Interviewer: The target is an acyl carrier protein from an unclassified Brevundimonas.

Target sequence: MERETIYSEIKEYLVSAFDVPRDLITPEADLVEQLNLDSIDAIDLMVQLKEITGRKIEPDEFRGIRTIDDVLNLAQKKHAQG

Starting binder: SKREIFYYTAAEFLDIINDILDNVEAAAAAAGGSKKKGKKSLLKEIREKFRPIAKEKEARLEAAMEEEQ

A model of the two together, with the target as the first chain:
Amino acid sequence: MERETIYSEIKEYLVSAFDVPRDLITPEADLVEQLNLDSIDAIDLMVQLKEITGRKIEPDEFRGIRTIDDVLNLAQKKHAQG
Amino acid sequence: SKREIFYYTAAEFLDIINDILDNVEAAAAAAGGSKKKGKKSLLKEIREKFRPIAKEKEARLEAAMEEEQ
């Protein structure tokens, strides 16, 4: 799966599920500081990532995630494992 | 820091929620059906049930951190 496809799916999910303004969603956007996601919102996003990649996101893998770019990097890693 | 509390809380609940979803998916498969339409509704219910629990735990951790400061 292409990185741009993953980005588009995550972006649409953030807008539709969390009402995040589209113009705040950039690869550099911090999930907590700039997008105002709480821990449960982040979990929901990781579950959505499982749907996209077909692979469960482990708690240790999530601890390093700060930005949308980090989410994309993780998603590509998980998809390559498949 | 608040970011460390955020990730600790998220990591703890991520494992629990993944287990719940895996069990629901296994139960649906055993029943012989795909339940893709109900999955968004289930995620919303899980999120609403866990949000106050996560918020309470985060508040406790935040207060404990402030006492150590």

Designer: Every structure and every effect on binding here is computed by a model, not measured.

Interviewer: The first step is Y7K/N18Y/R47K. Binder Tyr7 touches target Phe62 and Ile65, Asn18 meets target Lys56 and Ile57, and Arg47 meets target Ile40 and Asp44. What happens?

Designer: Predicted binding is improved, making this the parent sequence. Tyr18 spreads across target Val47, Lys50, Lys56 and Ile57 and hydrogen-bonds to the backbone. Lys7 shifts to target Arg63, and Lys47 adds a salt bridge to target Asp41. The ring's wider coverage may help, but no swap is isolated.

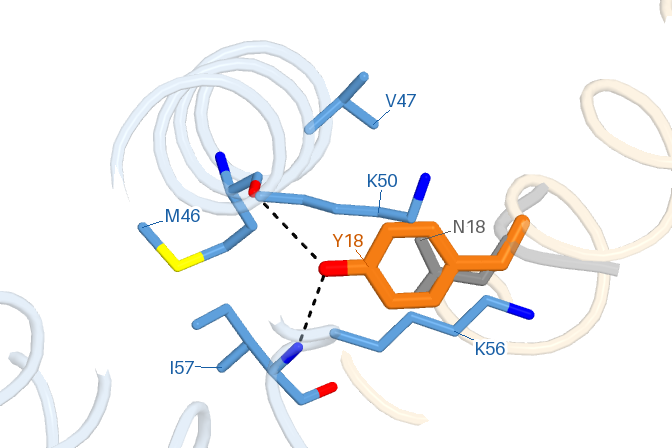
N18Y beside target Met46, Val47, Lys50, Lys56 and Ile57, with the old side chain gray, the new one orange and target residues blue. The close-ups each come from a single predicted structure, whose polar contacts are dashed; the text follows the consensus of the predictions, so the two can differ.

Interviewer: What about K40Q/L43I/R51F? Lys40 grazes target Tyr13, Leu43 rests on target Asp44, and Arg51 bridges target Asp38 and Asp41 while touching Ile40.

Designer: It is far inferior by the score, with no reliable placement of the binder, so we keep the parent. Phenylalanine cannot pair with those aspartates, a plausible cause, though the other swaps may contribute.

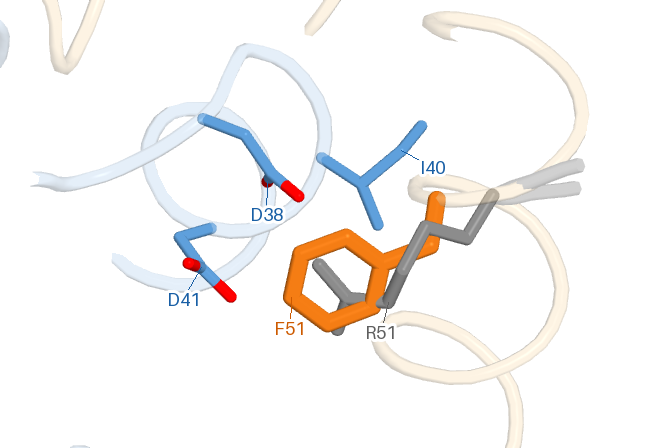
R51F laid onto the parent's pose, near target Asp38, Ile40 and Asp41.

Interviewer: And A11P/G38A? Ala11 lies against target Pro59 and Arg63, while Gly38 makes no lasting contact.

Designer: Predicted binding is reduced, and the parent stays. Pro11 touches only Pro59, Ala10 loses its contacts, and Ile5 moves against target Leu31, Val32 and Ala42. Proline disrupts helical hydrogen bonding, so it may unsettle the first helix.

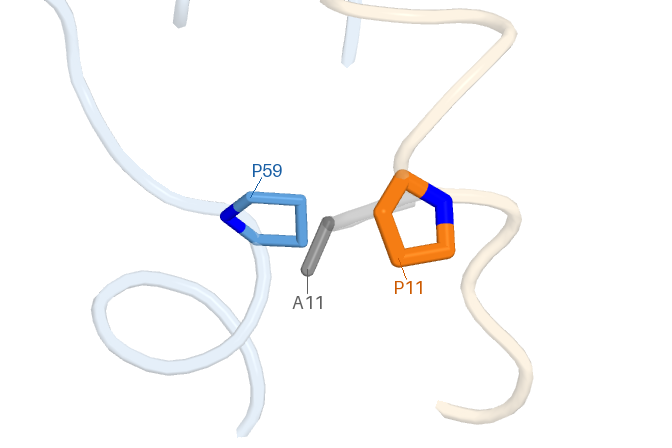
A11P near target Pro59, with the old binder laid onto the new pose.

Interviewer: In E12Y/K47A, Glu12 has no regular partner, and Lys47 touches target Ile40 and pairs with Asp41 and Asp44. How does it compare?

Designer: Predicted binding is essentially unchanged, and neither swap is kept. Tyr12 finds no partner and Ala47 only brushes Ile40. Binder Lys44 picks up the salt bridge to Asp44, perhaps compensating.

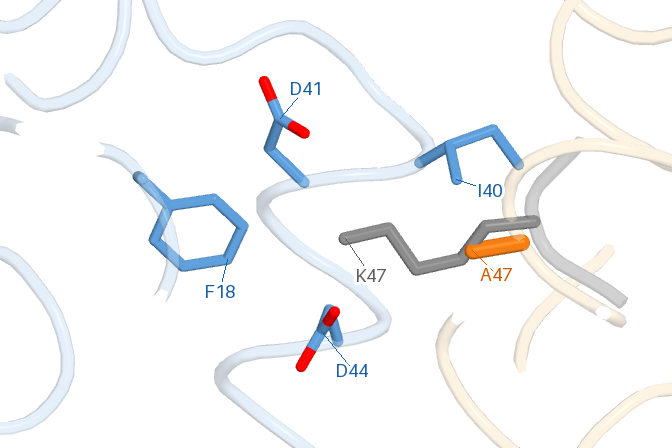
K47A among target Phe18, Ile40, Asp41 and Asp44.

Interviewer: Take F6E/L43R. Phe6 nestles among target Val32, Asp38, Ser39 and Ala42, and Leu43 touches target Asp44.

Designer: Predicted binding is sharply reduced and the model cannot settle on a pose, so both are dropped. Glu6 would replace a well-packed ring with a negative charge near Asp38, which looks costly, but Arg43 could share the blame.

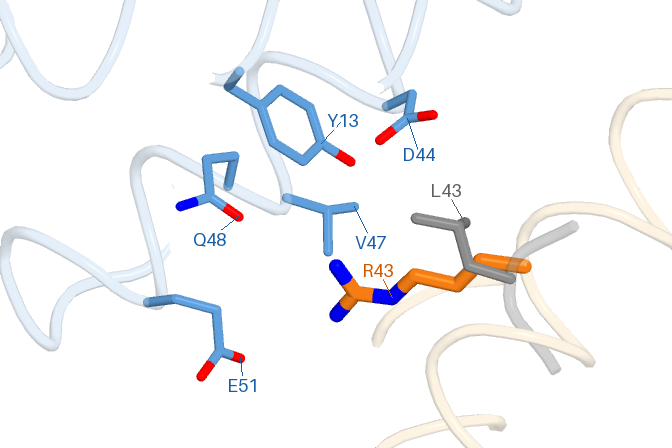
L43R laid onto the parent's pose, near target Tyr13, Asp44, Val47, Gln48 and Glu51.

Interviewer: How about K39A/F50Y? Lys39 forms a salt bridge with target Glu51, and Phe50 skims target Ile40.

Designer: The variant is inferior by the score and is set aside. Ala39 loses touch with the target, while Tyr50 still only skims Ile40. The missing charge pair is the likelier explanation.

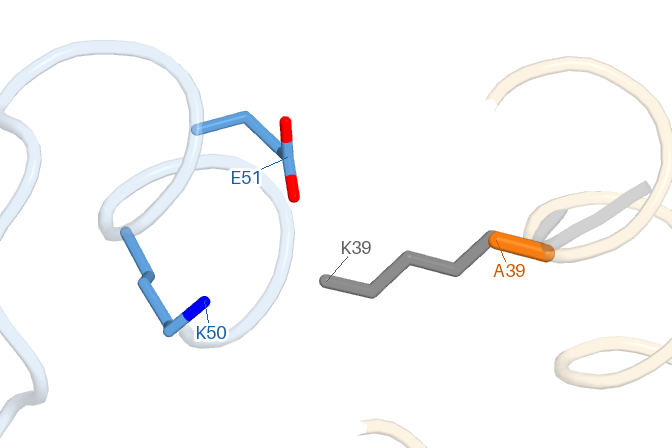
K39A beside target Lys50 and Glu51.

Interviewer: Next is R3Q/A10F/L43Y. Arg3 lies against target Arg66, Ala10 against target Ser39, Ile43 and Phe62, and Leu43 against target Asp44.

Designer: Predicted binding is reduced, so the parent stands. No trustworthy pose emerges. Larger rings at two contact positions might crowd the interface, but I cannot separate that from losing Arg3.

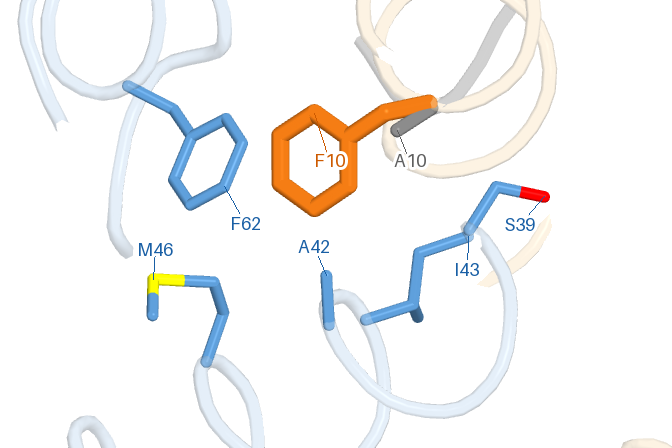
A10F among target Ser39, Ala42, Ile43, Met46 and Phe62.

Interviewer: What of A10V/I53K? Ala10 has those same neighbors, and Ile53 has no consistent target contact.

Designer: This one is superior by the score and becomes the parent sequence. Val10 sits against target Ser39 and Phe62, Thr9 gains contact with target Ser39, and Leu14 with target Ile43. A modestly larger hydrophobic group may fit better here. Lys53 stays off the target, though it could act indirectly.

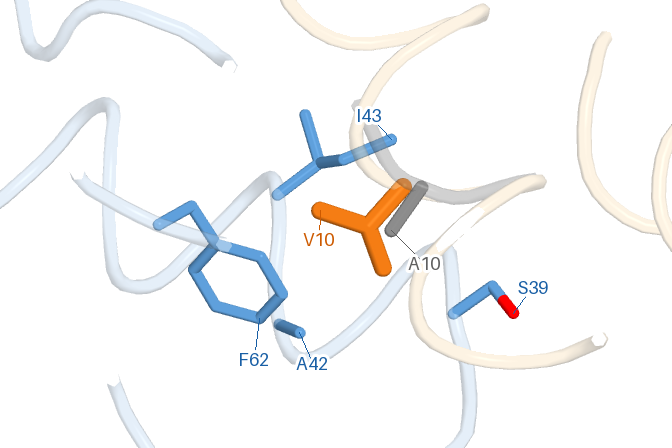
A10V with target Ser39, Ala42, Ile43 and Phe62.

Interviewer: Then Y8E/A11I. Tyr8 has no steady partner, and Ala11 now only just reaches target Pro59 and Arg63.

Designer: Predicted binding is improved, and both swaps carry forward. Ile11 packs against Pro59 and Arg63, probably filling space that alanine leaves open. Glu8 has no steady contact in this model, and binder Asp15 is no longer close to the like-charged target Glu58.

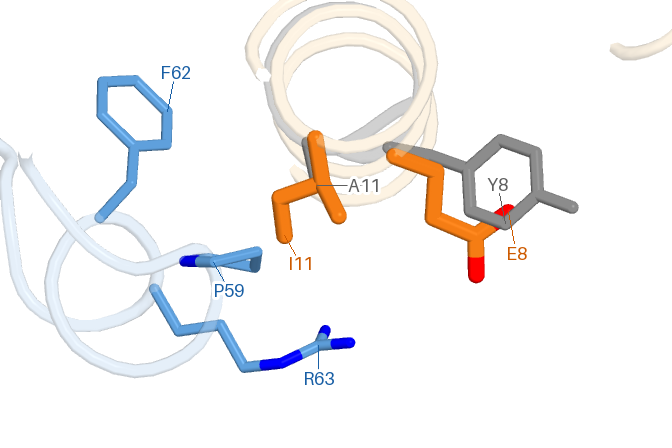
A11I and Y8E near target Pro59, Phe62 and Arg63.

Interviewer: What does R3K/I11Y do? Arg3 now pairs with target Asp30 and Glu33, and Ile11 covers target Pro59 and Arg63.

Designer: It is inferior by the score, so neither is adopted. Lys3 keeps the Asp30 bridge, loses the one to Glu33 and sits near the positive target Arg66. Tyr11 holds Pro59 but not Arg63, so a flat ring may suit that spot less well. Either change could matter.

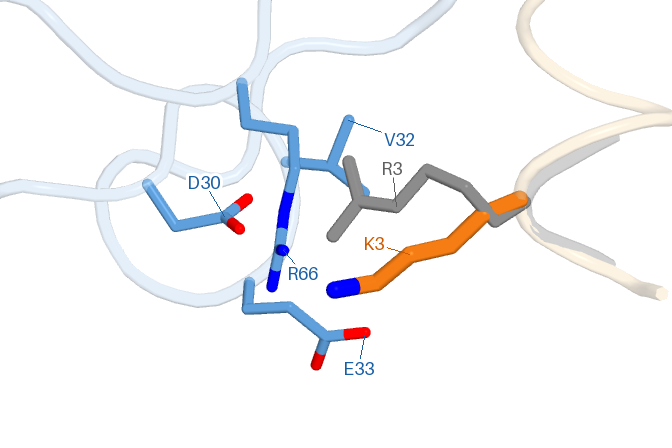
R3K among target Asp30, Val32, Glu33 and Arg66.

Interviewer: Consider F6Q/D22K. Phe6 contacts target Val32, Asp38, Ser39, Ala42 and Phe62, while Asp22 pairs with target Lys56.

Designer: Predicted binding is greatly reduced, with no dependable pose, and the parent remains. Glutamine, like glutamate earlier, probably cannot replace the ring's packing. Lys22 would also turn an attraction to Lys56 into repulsion.

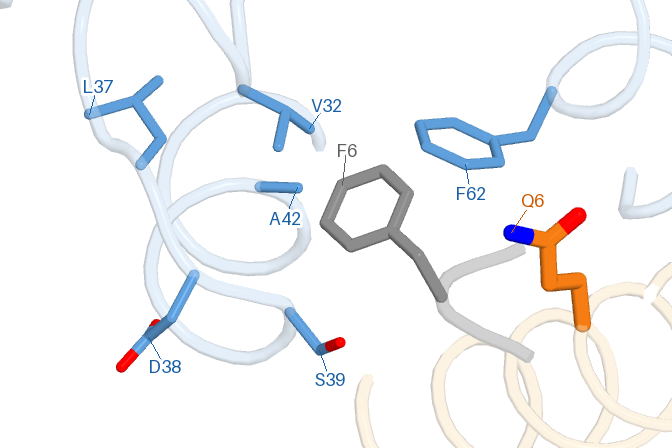
F6Q laid onto the parent's pose, among target Val32, Leu37, Asp38, Ser39, Ala42 and Phe62.

Interviewer: And R3A/V10F? Arg3 bridges target Asp30 and Glu33, and Val10 touches target Ser39 and Phe62.

Designer: By the score it is inferior, and we keep the parent. Ala3 loses the salt bridges. Phe10 reaches target Ala42, Ile43, Met46 and Phe62, so a ring can fit here. Its wider contact may not repay the loss of Arg3, or may carry a cost of its own.

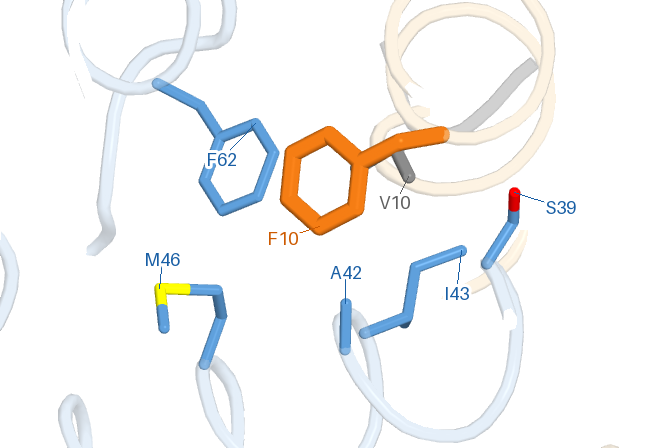
V10F among target Ser39, Ala42, Ile43, Met46 and Phe62.

Interviewer: Now K7V/E48A. Lys7 lies along target Arg63 and hydrogen-bonds to its backbone, while Glu48 has no lasting partner.

Designer: The pair is superior by the score, giving a new parent sequence. Val7 touches target Phe62 as well as Arg63, and Ala48 stays clear. Valine plausibly suits the aromatic surface and removes a positive charge beside Arg63, although Ala48 may contribute too.

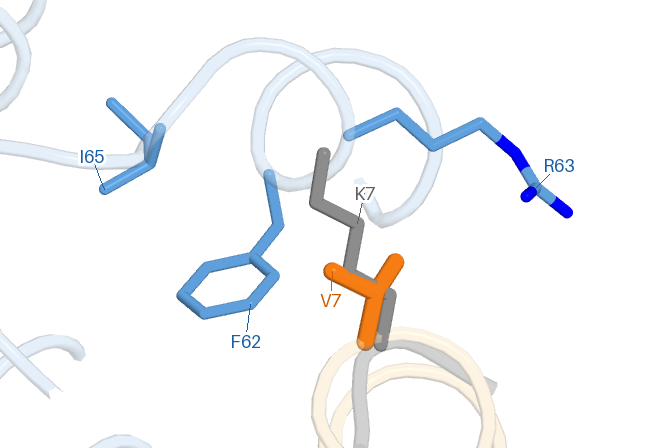
K7V beside target Phe62, Arg63 and Ile65.

Interviewer: What comes of D15N/A30K/G38A/L42A? Asp15 rests on target Pro59, and the others make no steady target contact.

Designer: Predicted binding is greatly improved, and all four enter the parent sequence. Asn15 still rests on Pro59 and the others remain off the target, so the contacts don't explain the gain. Removing a negative charge near target Glu58, or steadying the binder's fold, might help. G38A also accompanied the earlier proline swap, so it is not always harmful.

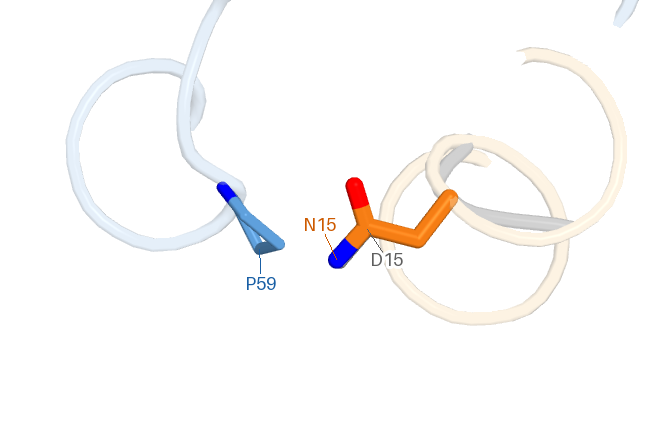
D15N next to target Pro59.

Interviewer: How does D19E/R51Y fare? Asp19 grazes target Lys56, and Arg51 pairs with target Asp38 and Asp41 and touches Ile40.

Designer: It is far inferior by the score and is discarded. Tyr51 lies against target Ile40, Ile43 and Asp44 without the salt bridges, and Glu19 finds no partner. Binder Ile17 and Leu21 also lose their hydrophobic contacts. Together with the Phe51 variant, this suggests the acidic patch wants a positive charge more than a ring.

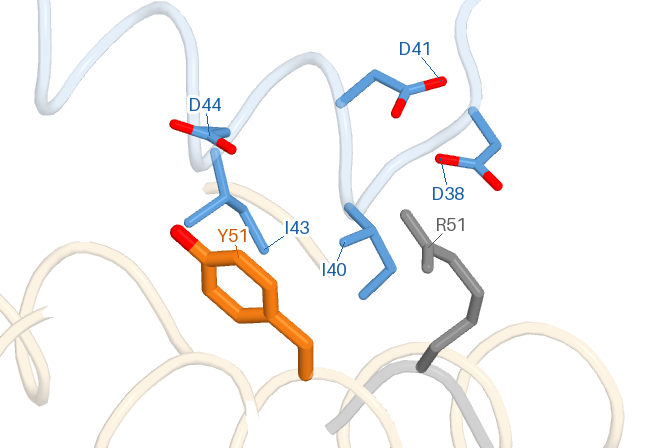
R51Y near target Asp38, Ile40, Asp41, Ile43 and Asp44.

Interviewer: What about T9H/V10W/I11D? Thr9 touches target Ser39, Val10 target Ser39 and Phe62, and Ile11 target Pro59 and Arg63.

Designer: Predicted binding is much reduced, leaving the parent in place. His9 hardly reaches Ser39, and Trp10 meets target Ile43, Pro59 and Phe62. Asp11 pairs with target Arg63, but Glu8 loses the bridge it has by now formed there, and Val7 leaves Phe62. Extra bulk and a charge in place of isoleucine probably disturb this closely fitted stretch.

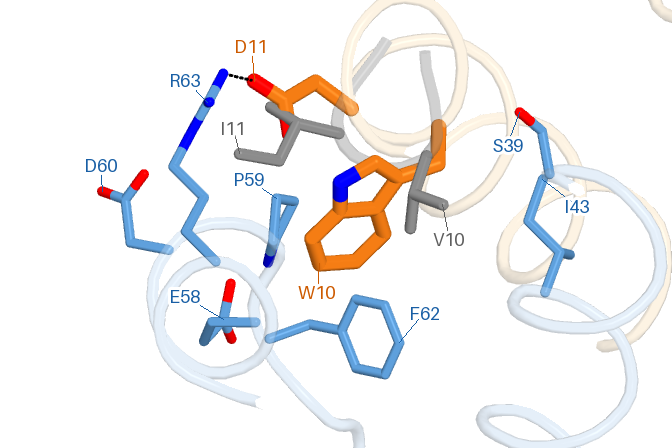
V10W and I11D among target Ser39, Ile43, Glu58, Pro59, Asp60, Phe62 and Arg63.

Interviewer: And V7A/K47A? Val7 contacts target Phe62 and Arg63, while Lys47 touches target Ile40 and pairs with Asp44.

Designer: The result is inferior by the score, so the parent holds. Ala7 keeps only Phe62, and Ala47 loses the salt bridge and just brushes Ile40. K47A was tolerated earlier, which points toward position 7, but this time Lys44 gains no substitute bridge, so both may count.

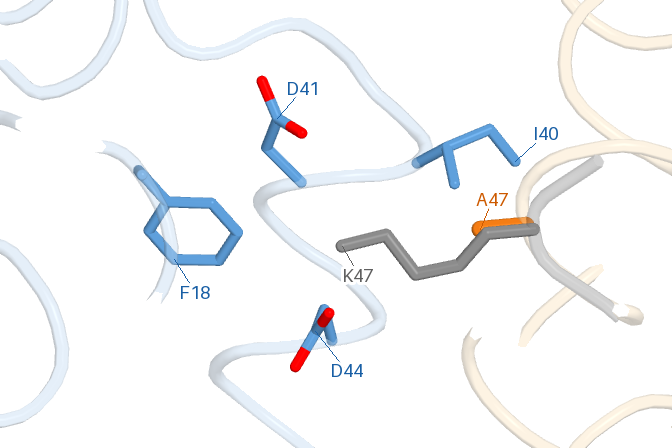
K47A near target Phe18, Ile40, Asp41 and Asp44.

Interviewer: Which design comes out best overall?

Designer: The parent sequence formed at D15N/A30K/G38A/L42A. It is far superior to the start by the score, and its predicted interface is confident.

Its sequence: SKREIFVETVIEFLNIIYDILDNVEAAAAKAGGSKKKAKKSALKEIKAKFRPKAKEKEARLEAAMEEEQ

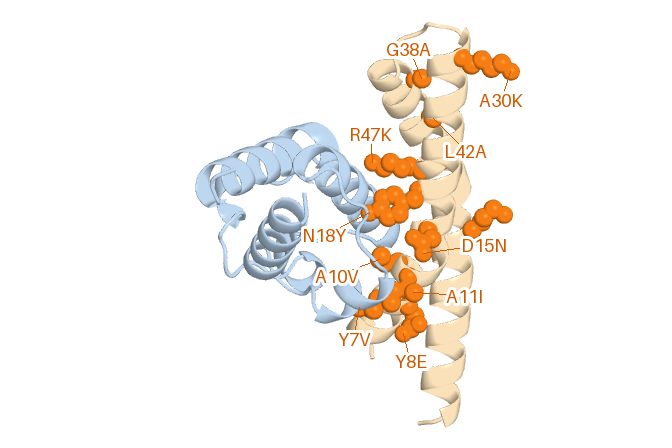
The whole final complex, with the target pale blue, the binder pale orange and side chains that differ from the start as orange spheres.

Interviewer: So what does this target want from a binder?

Designer: The predictions favor a largely hydrophobic first helix. Phe6 supplies a ring among target Val32, Ser39, Ala42 and Phe62. Branched side chains at 7, 10 and 11 cover target Phe62, Pro59 and Arg63. Leu14, Ile17 and Leu21 follow target Ile43, Met46 and Val47, and Tyr18 combines broad packing with a hydrogen bond to the target's Ile57 backbone.

They also favor matched charges around that core. On the second helix, Arg51 and Lys55 face target Asp38, with Arg51 also reaching Asp41. Lys39 pairs with target Glu51, and the seemingly more dispensable Lys47 with target Asp44. On the first, Glu8 and Asp22 meet target Arg63 and Lys56. Arginine is favored at 3, although its partners vary, and neutral asparagine at 15.

They disfavor polar replacements for Phe6, rings in place of Arg51, large aromatics at 10, and proline, tyrosine or aspartate at 11. Every variant that replaces Leu43 also loses its pose. Since the swaps always come in groups, each of these preferences is an inference.